# Reshaping a nanobody against an ArsR family regulator

The surface this nanobody covers is built from strands, loops and neighbouring helices, where hydrophobic side chains lie among charged ones. It belongs to an ArsR family transcriptional regulator from Hyphomicrobiales. All structures and binding outcomes here are computational estimates, and none has been measured.

Target: MESHFAGFRDHYDGNARLIILRALNEQGDGRLNDSLLLKTLQTFGINKGRDYLRQQLAWLETEAGVVRTTDIGTAQIVQILEAGEDHVEQRRVLPGIAKPSRPRA

Starting nanobody: EVQLVESGGGLVQPGGSLRLSCAASGVTSRAPMMGWFRQAPGKGREFVATHSEYGTYTRTNYADSVKGRFTISRDNAGNSVYLQMNSLRAEDTAVYYCLFLRERPSDRRRLDPYWGQGTQVTVSS

Here is the predicted structure of the unmutated complex.
């Protein structure tokens, strides 16, 4: 049975996931730590805490295969993978992550 | 065997400066990321600063609380990283830990973290 409340959470989470991938993709090495990613989410109006970010990163790593995380104690280093770059650059759009905006003509 | 030796901690008055150093030994390759984290009593380790390299790309990142006051730098030749801490405040009091991220030899896309023993920084009147 699919929950109707999951639809609202899915859209919210899909936007958060895209913001994370975009922030990573903008880095020359494709890496950011969790503190920087959390700040980025909050700047874009996703006013959530570190537990929320860890949940989204876990999904991005295990379910979507678009990032890899390295635990460094109570912090994380996050690396975007090729599949995540492909999503952001619209080469292969993945379900569960918001679609990137089309370039304007 | 990777070993990290931090130095440069101590007691300093508010507004003062300290320079932390961390030297990595037992490594044959340049780390893609080194950095500094800190831990105040009763808290988890928090990000302070990182220095990242990939090919000719370099990037420094800072926590908002230290931006403009702290500067991370790295020696040209190897695996030493420095943290210049200026305009120190009481809230900067913590044990500062050096982080070294090494690419795994068998899979260069995986990173293995190593930590130093920590150096105490105390900012007090």

Residues are numbered sequentially along each chain, not by an antibody scheme. Each variant is made from, and compared with, the best design so far, called the template. Mutations are always in the binder.

## 1. R110L

Arg110, in CDR3, rests against the target's Arg68 despite their like charges. Is the R110L variant predicted to be a poorer binder than the template?

Yes, a poorer one. No reliable bound arrangement emerges, so removing an apparent repulsion is not enough. Leucine may suit this charged setting badly.

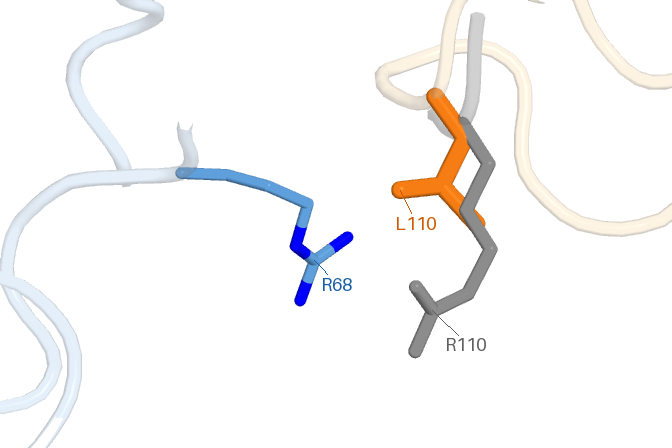
R110L beside target Arg68, with the old side chain gray, the new one orange and target residues blue. In every panel, a dashed line is a polar contact in that particular model; the description keeps to bonds found in a majority of the models.

## 2. Y57N

Tyr57, in CDR2, lies on the target's Gly28 and Asp29 and hydrogen-bonds to the Gly28 backbone. How does predicted affinity change with Y57N?

It rises, and this variant becomes the template. Asn57 makes no lasting contact, but the binder's Tyr54 reaches Gly28, Arg109 bonds to the target's Ile80 backbone, and Arg110 pairs with target Glu61. Shedding the ring may let the binder settle better.

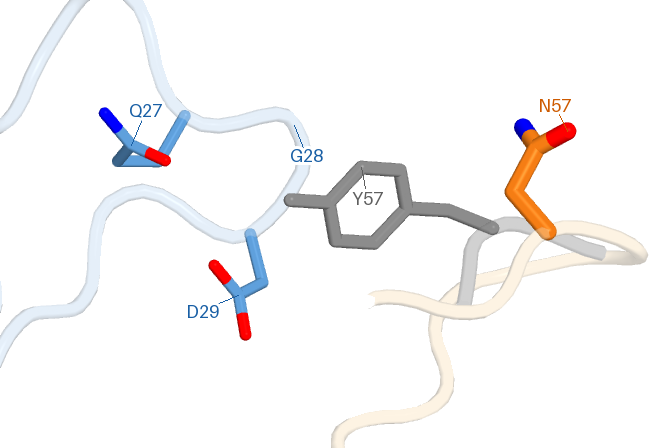
Y57N with target Gln27, Gly28 and Asp29.

## 3. M33I

Met33, in CDR1, leans on the target's Arg31. Where does M33I stand relative to the template in predicted binding?

Far behind, with no dependable placement on the target. Branched isoleucine probably cannot reproduce methionine's flexible reach.

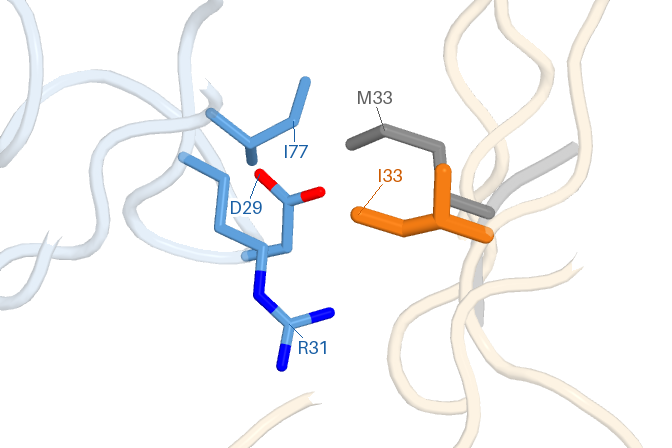
M33I with target Asp29, Arg31 and Ile77.

## 4. Y54F

Tyr54, in CDR2, covers the target's Gly28 and Asp29. Does Y54F reduce the modelled affinity?

Yes, sharply. Phe54 touches the same residues, yet contacts vanish elsewhere, including the salt bridge from binder Arg59 to Asp29. The local contacts do not explain why losing a hydroxyl costs so much.

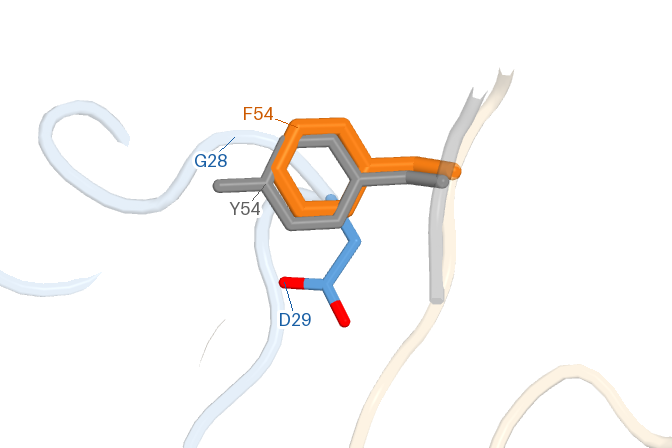
Y54F with target Gly28 and Asp29.

## 5. Y54F+N57Y+R102Q

Tyr54 sits on the target's Gly28 and Asp29, while Asn57 and CDR3's Arg102 have no regular partner. Does Y54F+N57Y+R102Q raise predicted binding?

It doesn't; it lowers it greatly. Phe54 meets Asp29, Tyr57 meets Gly28, and Gln102 stays free. CDR3 loses salt bridges to the target's Arg31 and Arg68. Both CDR2 substitutions are individually disfavored, so the role of R102Q is unclear.

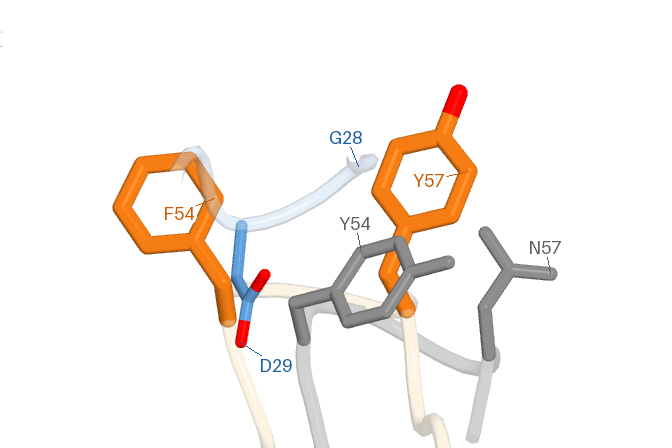
Y54F+N57Y with target Gly28 and Asp29.

## 6. L99Y

Leu99, at the base of CDR3, just grazes the target's Ile72. Is the L99Y variant expected to bind more poorly than the template?

Yes, far more poorly, and no convincing complex forms. A light contact need not mean spare room: tyrosine may be too bulky or too polar here.

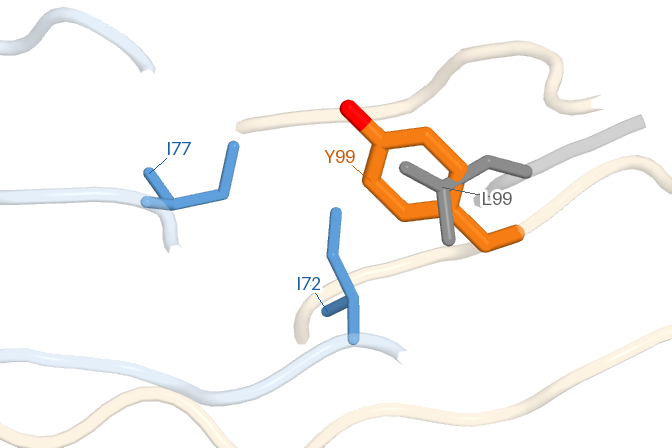
L99Y with target Ile72 and Ile77.

## 7. L111Q

Leu111, in CDR3, presses on the target's Arg31 and Thr70, and its backbone hydrogen-bonds to Thr70. What happens to predicted affinity with L111Q?

It falls steeply. Gln111 only brushes those residues, the binder shifts, and Arg109 and Arg110 lose polar contacts. A flexible amide seems to give the loop too little support.

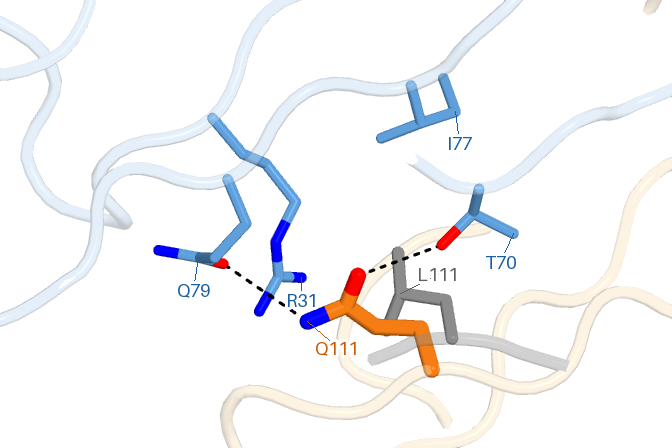
L111Q with target Arg31, Thr70, Ile77 and Gln79.

## 8. L111H

The template still has Leu111 against the target's Arg31 and Thr70. Where does L111H place the binder in predicted affinity?

Well behind the template. His111 hydrogen-bonds to Arg31 and touches Gln79, but binder Arg109 loses its hold on Gln79 and Ile80 and approaches the like-charged Arg68. One new bond apparently cannot repay that disruption.

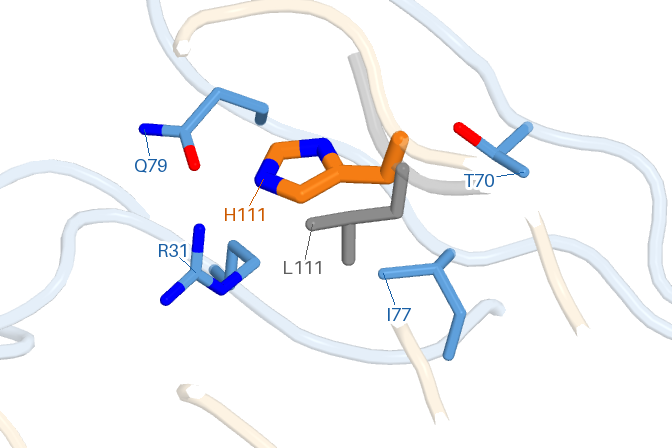
L111H with target Arg31, Thr70, Ile77 and Gln79.

## 9. Y54G+D107E+L111Y

Tyr54 covers the target's Gly28 and Asp29, CDR3's Asp107 pairs with Arg68, and Leu111 contacts Arg31 and Thr70. Does Y54G+D107E+L111Y reduce predicted affinity?

No, it raises it, and all three mutations enter the template. Gly54 makes only glancing contact, Glu107 keeps the salt bridge, and Tyr111 both packs against and hydrogen-bonds to Arg31 and Gln79. The binder's Pro32, Ser52 and Glu53 gain hydrogen bonds to Arg31, while Glu103 and Arg110 lose salt bridges. The network around Arg31 may account for the gain, though no single mutation can be credited.

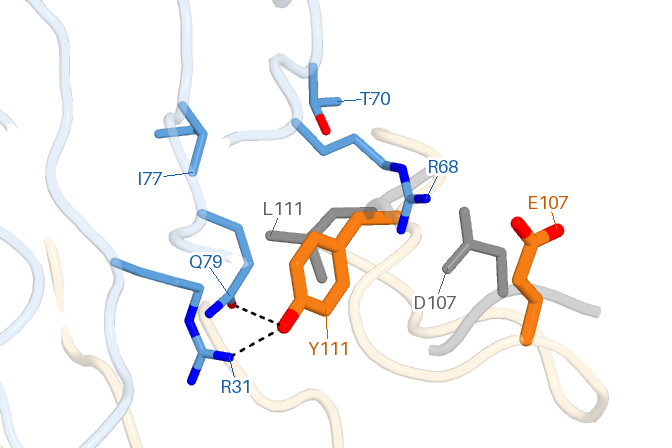
L111Y+D107E with target Arg31, Arg68, Thr70, Ile77 and Gln79.

## 10. G54P+R109L+P113I

Gly54 skims the target's Asp29 and Arg31. In CDR3, Arg109 contacts Arg68, Gln79, Ile80 and Leu81 and pairs with Glu85, while Pro113 rests on Thr70 and Ile72. Does G54P+R109L+P113I strengthen modelled binding?

It doesn't; binding drops heavily, leaving the binder's position uncertain. Leucine cannot supply arginine's salt bridge, and adding one proline while removing another may distort both loops. These effects cannot be separated.

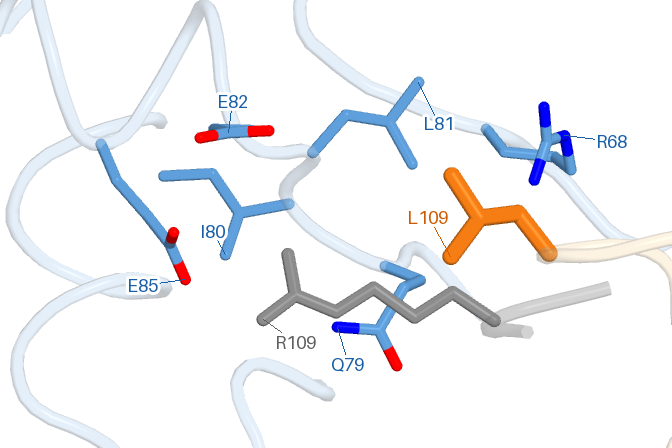
R109L, overlaid on the template's pose, with target Arg68, Gln79, Ile80, Leu81, Glu82 and Glu85.

## 11. S52G+R109H+Y111D

Ser52, in CDR2, hydrogen-bonds to the target's Asp29 and Arg31. Arg109 reaches Ile80 and Glu85, and Tyr111 holds Arg31 and Gln79. Is S52G+R109H+Y111D a poorer binder in the predictions?

Yes, much poorer, without a trustworthy docked structure. Each mutation shortens or removes a hydrogen-bonding side chain, so any could contribute.

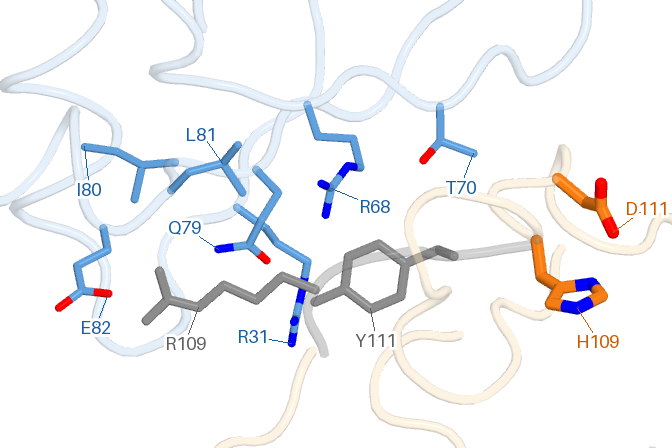
Y111D+R109H, overlaid on the template's pose, with target Arg31, Arg68, Thr70, Gln79, Ile80, Leu81 and Glu82.

## 12. E53T+L99R+R108K

Glu53, in CDR2, bonds through its backbone to the target's Arg31. Leu99 sits against Ile72, and CDR3's Arg108 lightly touches Arg68. How does computed affinity respond to E53T+L99R+R108K?

It plunges, and no clear binding mode remains. Placing a charge against hydrophobic Ile72 is a plausible cause, although L99R is not tested alone.

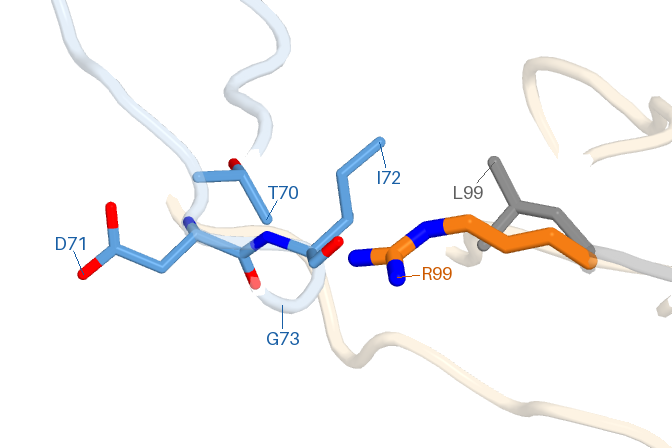
L99R, overlaid on the template's pose, with target Thr70, Asp71, Ile72 and Gly73.

## 13. R59F+R110S+P113G

Arg59, in CDR2, hydrogen-bonds to the target's Gln27 and the Arg31 backbone and pairs with Asp29. Arg110 lies against Arg68, and Pro113 against Thr70 and Ile72. Where does R59F+R110S+P113G stand in predicted binding?

About level with the template, which is kept. Phe59 settles on Gly28 and Asp29, while Ser110 and Gly113 retain only faint contacts. In the binder's framework, Asn61 gains a bond to Gln27, and Phe37 trades Ile72 for Ala75. The new contacts may offset those lost.

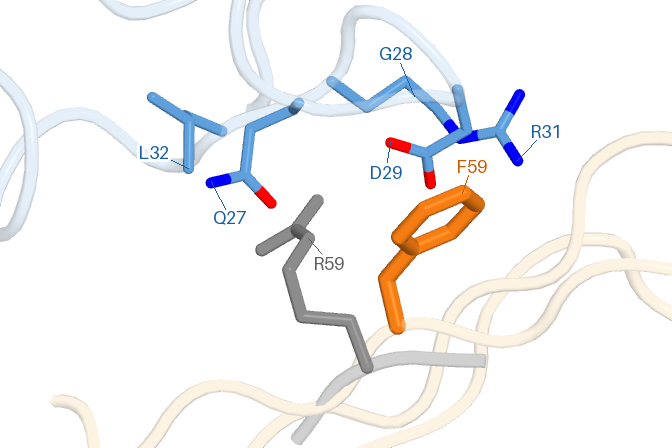
R59F with target Gln27, Gly28, Asp29, Arg31 and Leu32.

## 14. L101F

Leu101, in CDR3, nestles against the target's Ile77. Does L101F lower the expected affinity?

Yes, severely, and the binder finds no well-defined seat. Both residues are hydrophobic, so the ring's size or shape is the likely problem.

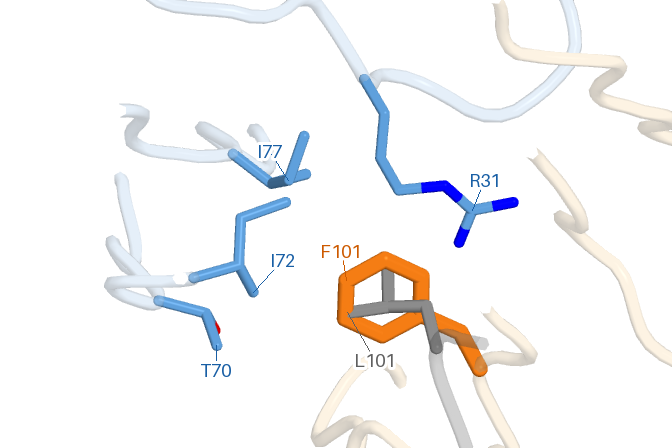
L101F with target Arg31, Thr70, Ile72 and Ile77.

## 15. Y111H

Tyr111 lies against the target's Arg31 and Gln79 and hydrogen-bonds to both. Does Y111H raise predicted binding?

It doesn't; it lowers it markedly. His111 keeps only the packing on Gln79. Binder Ser52 also loses its bond to Arg31, and Glu107 its bridge to Arg68. Tyrosine's larger ring and longer reach appear to hold this network together.

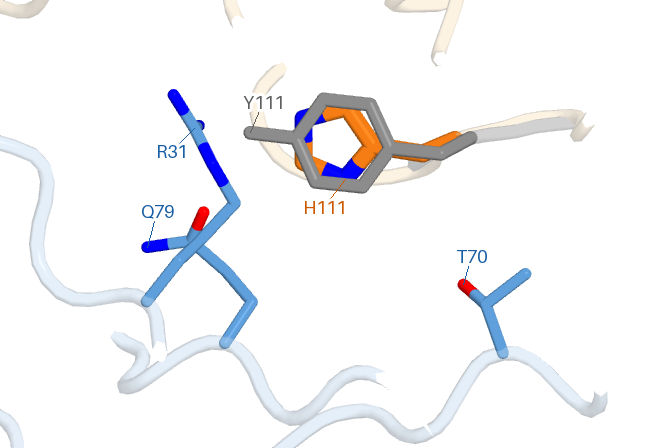
Y111H with target Arg31, Thr70 and Gln79.

## 16. P32W+R59N+E107W

Pro32, in CDR1, makes a backbone bond to the target's Arg31. Arg59 engages Gln27, Asp29 and Arg31, and Glu107 pairs with Arg68. Is P32W+R59N+E107W predicted to be a poorer binder than the template?

Yes, by a wide margin, with no credible complex. Removing two salt-bridging residues while adding two bulky rings offers several possible causes.

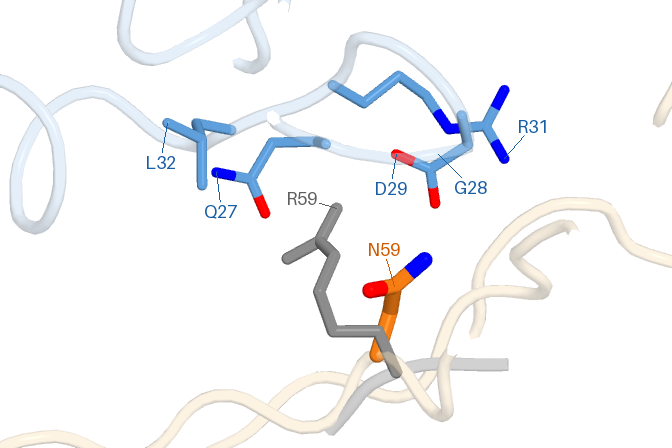
R59N, overlaid on the template's pose, with target Gln27, Gly28, Asp29, Arg31 and Leu32.

## What this target wants

The best design is variant 9, carrying Y54G+Y57N+D107E+L111Y. It is predicted to bind far better than the starting nanobody, with moderate confidence in the modelled interface.

Final nanobody: EVQLVESGGGLVQPGGSLRLSCAASGVTSRAPMMGWFRQAPGKGREFVATHSEGGTNTRTNYADSVKGRFTISRDNAGNSVYLQMNSLRAEDTAVYYCLFLRERPSERRRYDPYWGQGTQVTVSS

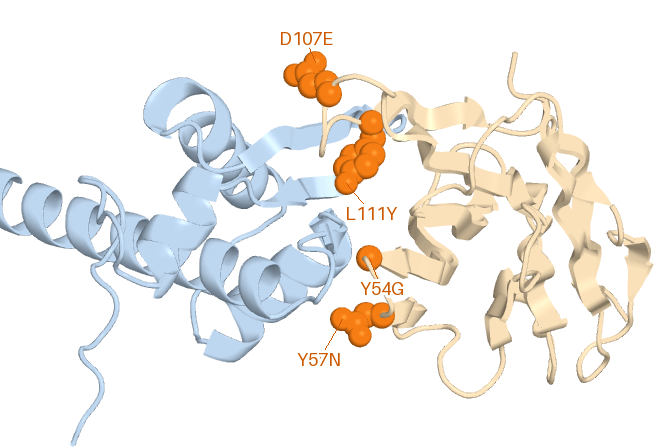
The final complex, with the target pale blue, the binder pale orange and side chains that differ from the start as orange spheres.

The predictions favor surrounding the target's Arg31 with hydrogen bonds from the binder's Ser52, Tyr111 and the backbone at 32 and 53, with flexible Met33 alongside. Position 111 seems to need substantial packing: leucine serves and tyrosine features in the best design, whereas glutamine and histidine fare badly.

The target's Ile72 and Ile77 favor close-fitting hydrophobic partners, notably Leu99 and Leu101. Framework Phe37 and Trp115 also cover Ile72, and Phe47 rests on target Asn33, Ser35 and Leu36. Around these, binder Glu107, Arg109 and Asp64 pair with target Arg68, Glu85 and Lys39, respectively, although none is tested alone. Positions 59, 110 and 113 tolerate at least one joint replacement.

The predictions favor asparagine over tyrosine at 57 and accept glycine at 54. They argue against aromatic rings at 99 or 101, isoleucine at 33, phenylalanine at 54 and leucine at 110.